Designing a minibinder against Transfer Agent

The target is Transfer Agent, from Rhizobiaceae.

Target sequence: MANSNRGSVSLKAGDKEYTLSFSVNALCELEDAFGMPIQKIGSIFNDAENITVKDVRKLICAALHDHHPEVEINEAGKIATDAGLPSCMEKIGKAFQLAFPEARGNANPRIARSSAR

Starting binder sequence: PSRRERIEAARRAAEAVRRAPPEELERRMEEFLRALGRSPYLAHVLDIGYLLQGRPETPQEHFARIERRLLRRAQ

Structure prediction before any mutation:
Amino acid sequence: MANSNRGSVSLKAGDKEYTLSFSVNALCELEDAFGMPIQKIGSIFNDAENITVKDVRKLICAALHDHHPEVEINEAGKIATDAGLPSCMEKIGKAFQLAFPEARGNANPRIARSSAR
Amino acid sequence: PSRRERIEAARRAAEAVRRAPPEELERRMEEFLRALGRSPYLAHVLDIGYLLQGRPETPQEHFARIERRLLRRAQ
């Protein structure tokens, strides 16, 4: 596997290694799994009170399907358990950061990127 | 440590979150969450929430608002 794969992050789970990414299709899968638009999903996470293992399972399952389309939801849960929640959430966060670089740029008016002229 | 000592440590950690540069923000939030007896991986959850909402605010403003809420509820 080439090591310069833009938009993807490696996750170790036990003795296996998986590739995570959030394509548009993966984001659509998240909206289907949560039953709400992506921004509302973000609002739930920002409440920070009750993220569940089911929520993590939905996230990793969507992130896995770009490179591991055969992984089912129960297997995604096992992968999350084997990787551990801290590692899993860290890697999912990195994968989102790669998927949303434009959103961060737009949300930080102090750091003007080379904007289109 | 007593409950009061924990809250005092959390207040100090909250100040560190408010002053943190962007590259330290997540780490300082983890320390704050630990001081409150919460799981530190929730800092990654908050990063995800920030990215997904796409609000016109900085990561520091985002985390500061949330740490104030969590600290208030813990007191």

All structures and outcomes here are computed predictions of the binding interface, not measurements.

What happens when Leu52→Ser puts a small polar side chain in the binder's third helix?

Result: Predicted binding is greatly reduced, so the starting sequence remains the working design. Leu52 nestles against target Ile38, Ile41, Gly42, Phe96 and Phe100, whereas the mutant cannot be placed reliably on the target. Serine is probably too short and too polar for this greasy patch.

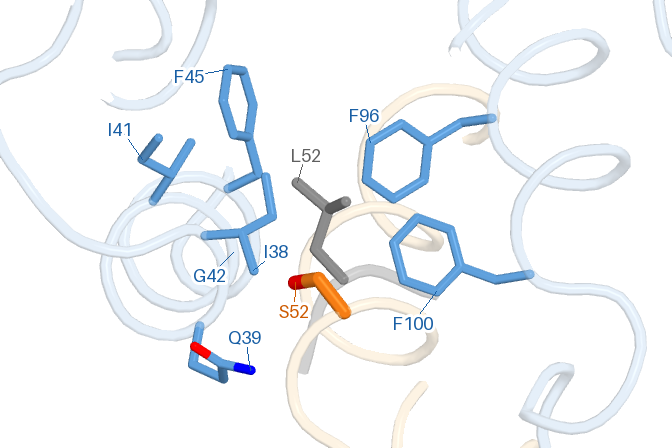
Leu52→Ser, with the old side chain gray, the new one orange and target residues, including Ile38, Phe96 and Phe100, blue. Only one of the repeated predictions is pictured each time, with dashes for its possible hydrogen bonds; a bond that most other predictions lack is treated as absent in the text.

How does Asp47→Ile, which trades a charge for a branched hydrocarbon in the same helix, fare?

Result: The mutant ranks higher and becomes the working design. Asp47 has no consistent partner, but Ile47 rests against target Gln97, and binder Leu51 gains a backbone hydrogen bond to target Arg104. Isoleucine seems to turn an idle position into useful packing surface.

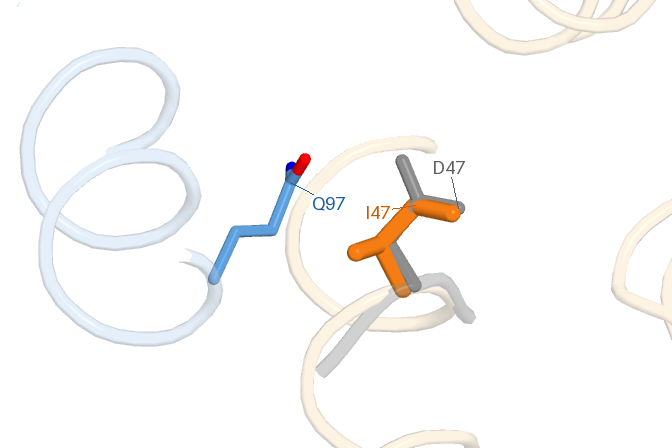
Asp47→Ile beside target Gln97.

What if Leu51→Asn in the third helix, Glu57→Ile in the following loop and Arg73→Val in the fourth helix come together?

Result: This mutant underperforms badly in silico and is dropped. It has no dependable binding arrangement. In the working design, Leu51 lies against target Phe96 and Gln97, Glu57 grazes target Asn108, and Arg73 forms a salt bridge with target Glu49. Losing nonpolar packing or the charge pair could hurt, but the edits cannot be judged separately.

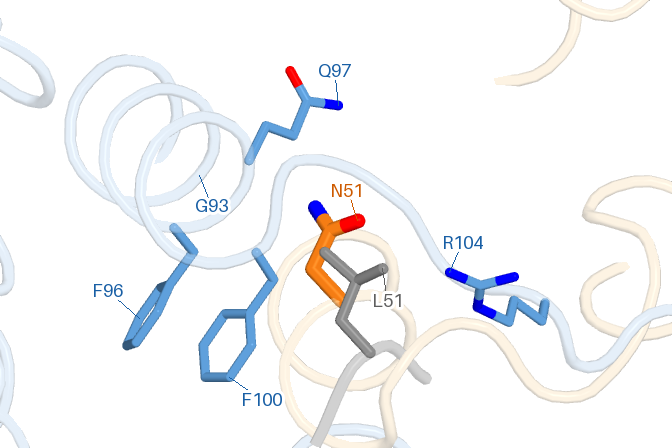
Leu51→Asn with target Phe96, Gln97, Phe100 and Arg104.

Does the third helix suit a larger ring, as in His44→Tyr?

Result: Predicted binding is reduced, and histidine stays. Tyrosine keeps the contacts with target Met89 and Glu90 and adds Gly93, but the binder shifts. Its Ile48 leaves target Ile92, its Leu70 leaves target Glu49, and the hydrogen bond to target Arg104 disappears. Accommodating the ring may cost more than it contributes.

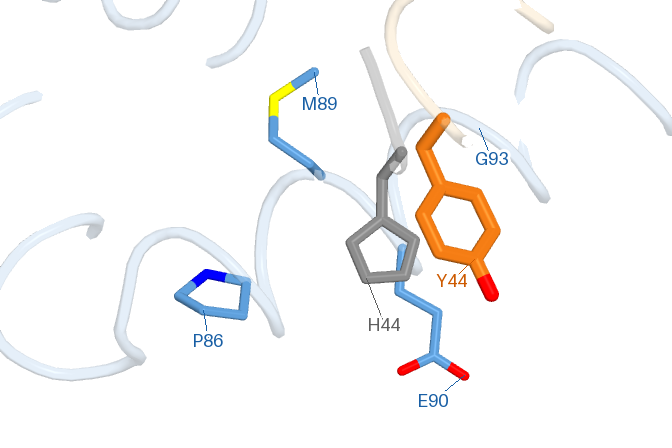
His44→Tyr near target Met89, Glu90 and Gly93.

What follows from Gln53→Gly, which removes the side chain at the end of the third helix?

Result: The mutant ranks far lower and is set aside. Gln53 sits against target Gly42 and Ser43 and hydrogen-bonds to Asn46, while glycine only brushes target Gln39 and Gly42. Binder Ile66 now reaches target Asn46, but binder Gly49 and Tyr50 lose their backbone hydrogen bonds to it. The side chain probably supports a wider polar network, and glycine may also loosen the helix.

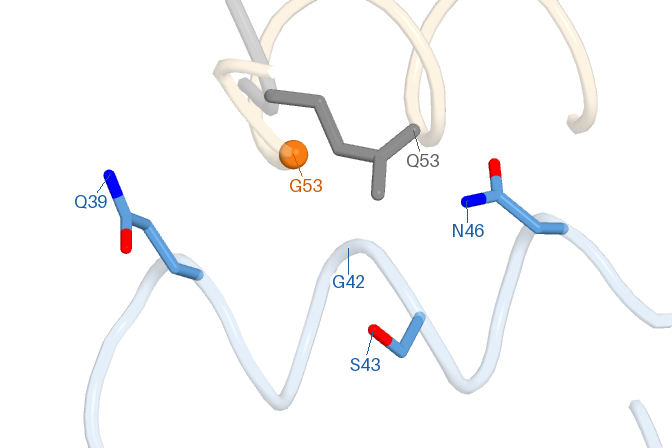
Gln53→Gly with target Gln39, Gly42, Ser43 and Asn46.

And Pro56→Val, in the loop between the binder's third and fourth helices?

Result: Predicted binding is sharply reduced, so proline is retained. Pro56 has no lasting contact with the target, yet the mutant finds no convincing placement. The contacts do not explain this; proline's rigid ring may help shape the loop.

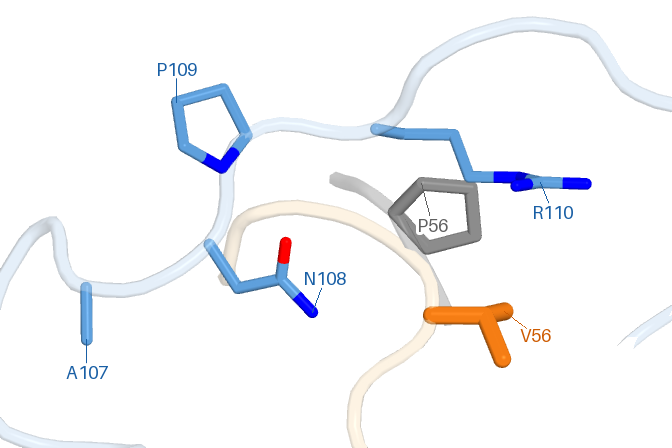
Pro56→Val with target Ala107, Asn108, Pro109 and Arg110.

How does the binder respond to Arg38→Gln in the loop before the third helix, Gln53→Arg at that helix's end and Leu70→Gln in the fourth?

Result: It ranks far lower, and none of the edits is kept. Beforehand, Arg38 hydrogen-bonds to the backbone of target Ala48, Arg38 and Leu70 both touch target Glu49, and Gln53 bonds to target Asn46. Afterward the binder's position is uncertain. Several contact points change at once, so no single edit can be blamed.

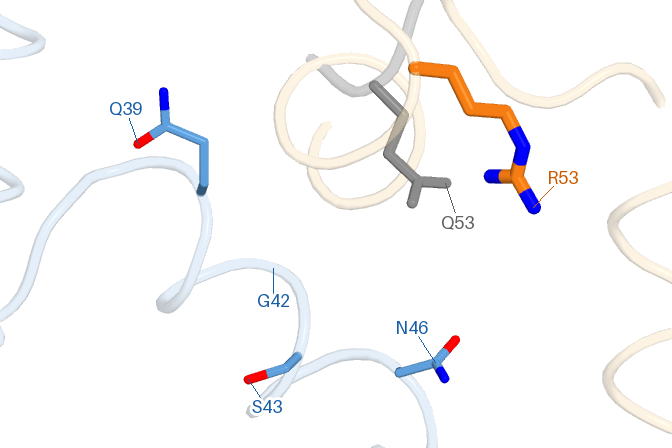
Gln53→Arg near target Gly42, Ser43 and Asn46.

What about Leu52→Gln, a polar replacement in the third helix that is closer to leucine's size?

Result: Predicted binding is again greatly reduced, and Leu52 stays. Leucine here contacts target Ile38, Gly42, Phe45, Phe96 and Phe100; with glutamine, no trustworthy complex emerges. Since both a short and a longer polar residue fare poorly, the patch appears to need hydrophobic character, beyond mere bulk.

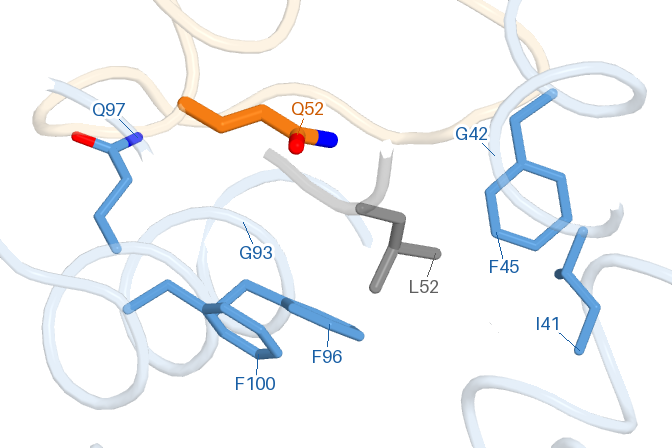
Leu52→Gln, overlaid on the working design's pose, with target Phe45, Phe96 and Phe100.

Next door in that helix, what does the aromatic ring of Leu51→Tyr do?

Result: The mutant underperforms by a wide margin in silico and is not kept. Tyrosine holds on to target Gln97 but gives up leucine's contact with Phe96 and the backbone hydrogen bond to Arg104. Binder Ile47 also loses target Gln97, and binder Gly49 its bond to target Asn46. In this setting, the ring seems to unsettle its neighbors.

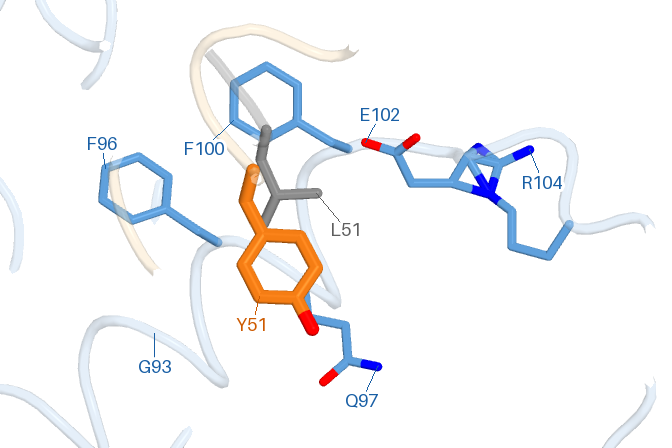
Leu51→Tyr with target Phe96, Gln97 and Arg104.

What is the effect of Gly54→Ala, one added methyl group just past the third helix?

Result: It ranks far lower, so glycine remains. Gly54 only skims target Arg104, and alanine has no regular partner. Elsewhere, binder Glu26 gains a salt bridge to target Lys94, but backbone hydrogen bonds to target Asn46 and Arg104 vanish. Glycine may permit a turn that alanine strains.

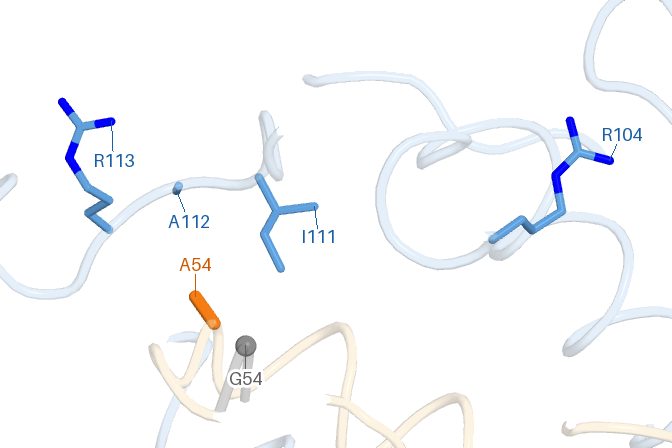
Gly54→Ala with target Arg104, Ile111, Ala112 and Arg113.

Suppose His44→Tyr and Tyr50→Phe in the third helix join Pro56→Gly in the loop. What then?

Result: Predicted binding is much reduced, and the working design stands. The edited positions behave as before: 44 touches target Met89 and Glu90, the backbone at 50 bonds to target Asn46, and 56 has no steady partner. However, binder Ile48 loses target Ile92 and binder Leu52 loses target Phe45. This fits the earlier results at 44 and 56, without isolating a cause.

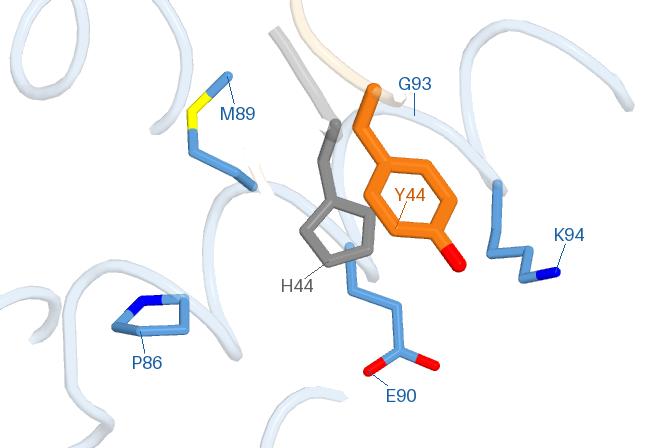
His44→Tyr with target Met89, Glu90 and Lys94.

How does Val45→Leu, lengthening a nonpolar side chain in the third helix, compare?

Result: Predicted binding is improved, and Leu45 joins Ile47 in the working design. Valine touches target Phe45, whereas leucine reaches target Ile51, Met89 and Ile92. Nearby packing rearranges, with binder Leu42 gaining target Met89 and binder Ile48 giving up target Ile92. The longer side chain plausibly fills this hydrophobic surface more fully.

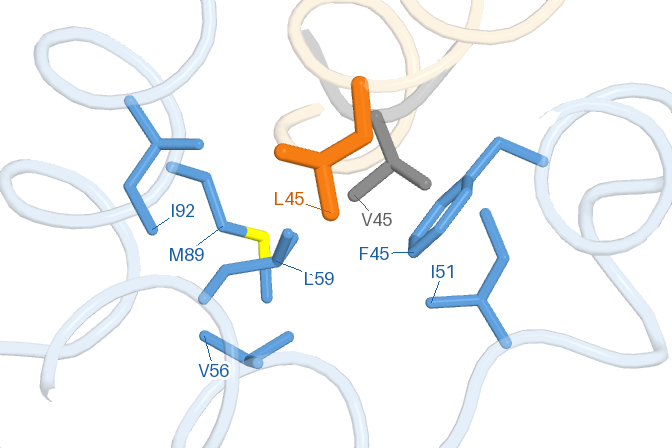
Val45→Leu among target Phe45, Ile51, Met89 and Ile92.

With Leu45 in the same helix, how does Leu51→Tyr fare?

Result: The mutant ranks lower and is passed over. Tyrosine retains leucine's contacts with target Phe96, Gln97 and Phe100 and adds Ala103 and Arg104, yet binder Ile47 again loses target Gln97. That loss may matter, and a wider reach does not guarantee a higher rank.

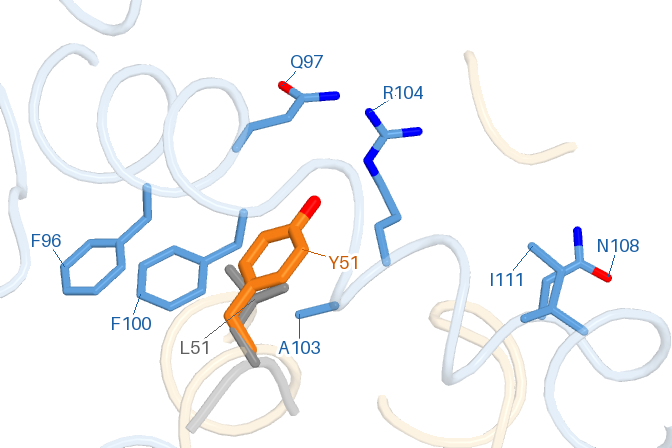
Leu51→Tyr with target Phe96, Gln97, Phe100, Ala103 and Arg104.

What does Tyr41→Trp, a broader ring early in the third helix, bring?

Result: Predicted binding is essentially unchanged, so Tyr41 stays. Tryptophan adds target Val56 and Leu85 to tyrosine's Pro86 and Met89. The binder shifts, however, and its Leu42 parts from target Ile51 and Met89, and its Leu45 from target Ile92. Gains and losses appear to cancel.

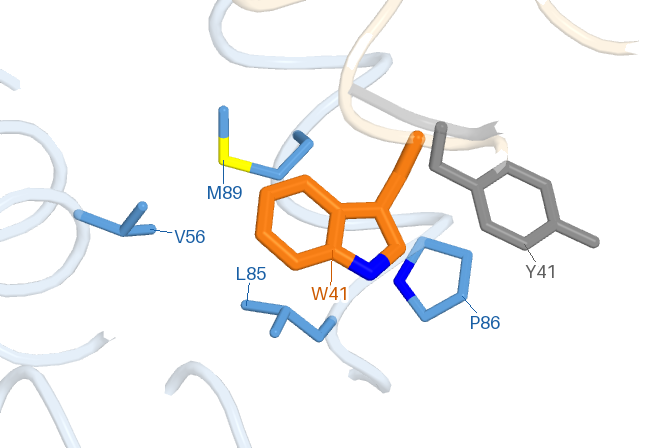
Tyr41→Trp with target Val56, Leu85, Pro86 and Met89.

Where do Tyr41→Val and Ile48→Met in the third helix, with Ile66→Val in the fourth, leave the binder?

Result: It ranks far below the working design and is discarded. Val41 still meets target Pro86 and Met89, and Met48 extends beyond target Phe45 and Phe96 to Leu59, Ile92 and Gly93. Val66 hardly reaches target Asn46, on which isoleucine rests. The binder moves, and its Leu42 and Leu45 lose packing. Similar losses accompany Trp41 without a penalty, so the contacts leave the cause open.

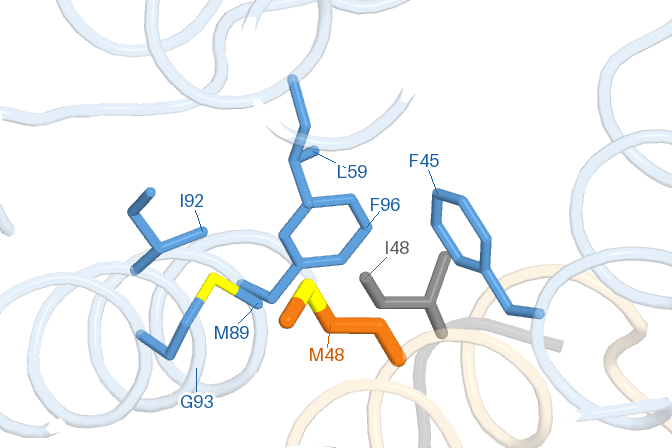
Ile48→Met with target Phe45, Leu59, Ile92 and Phe96.

What comes of combining Leu51→Tyr and Gln53→Glu in the third helix with Arg73→Asn in the fourth?

Result: The mutant outperforms the working design in silico, and all three edits are kept. Tyr51 touches target Phe96 and Glu102, letting go of Gln97 and Phe100. Glu53 preserves the hydrogen bond to target Asn46 and adds one to Ser43, as suits a carboxylate facing hydrogen-bond donors. Asn73 replaces salt bridges to target Asp47 and Glu49 with a hydrogen bond and packing against Glu49. Binder Gly49 also regains its backbone bond to target Asn46. Tyr51 alone ranks lower in both earlier settings, so its companions may offset or accommodate it, but none can be credited individually.

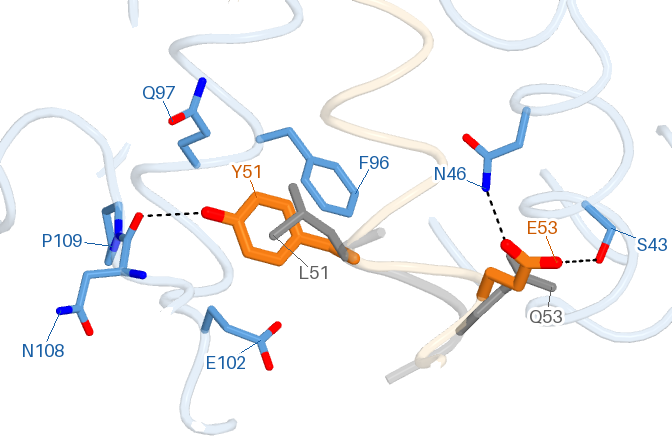
Leu51→Tyr and Gln53→Glu with target Ser43, Asn46, Phe96 and Glu102.

This mutant is the best design overall. Carrying Val45→Leu, Asp47→Ile, Leu51→Tyr, Gln53→Glu and Arg73→Asn, it ranks far higher than the start, and its interface is predicted with confidence.

Final binder sequence: PSRRERIEAARRAAEAVRRAPPEELERRMEEFLRALGRSPYLAHLLIIGYYLEGRPETPQEHFARIERRLLRNAQ

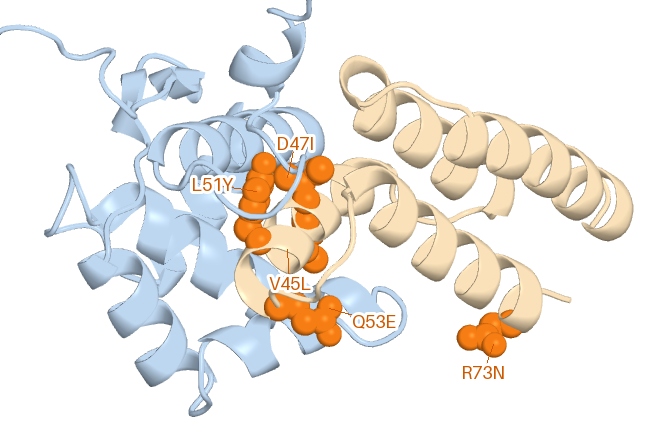
The whole final complex, with the target pale blue, the binder pale orange and side chains that differ from the start as orange spheres.

So what does this target want from a binder? The predictions favor a third helix with a hydrophobic face: Leu45 against target Phe45, Ile51 and Met89, Ile48 and Leu52 against target Phe45 and Phe96, and Ile47 beside target Gln97. Near target Met89, binder position 41 accepts tyrosine or tryptophan, while 44 prefers histidine to tyrosine.

They also favor a polar network around target Asn46, supplied by the binder's Gly49 backbone, His62, Arg69 and a glutamine or glutamate at 53. Target Glu49 is met by binder Arg38, Leu70 and a polar side chain at 73, either arginine or, in the final combination, asparagine.

The predictions argue against polar residues at binder position 52, glycine at 53, and tyrosine at 51 without its companion edits. They also favor leaving the binder's Gly54 and Pro56 alone, since a loop residue can matter even when it scarcely meets the target.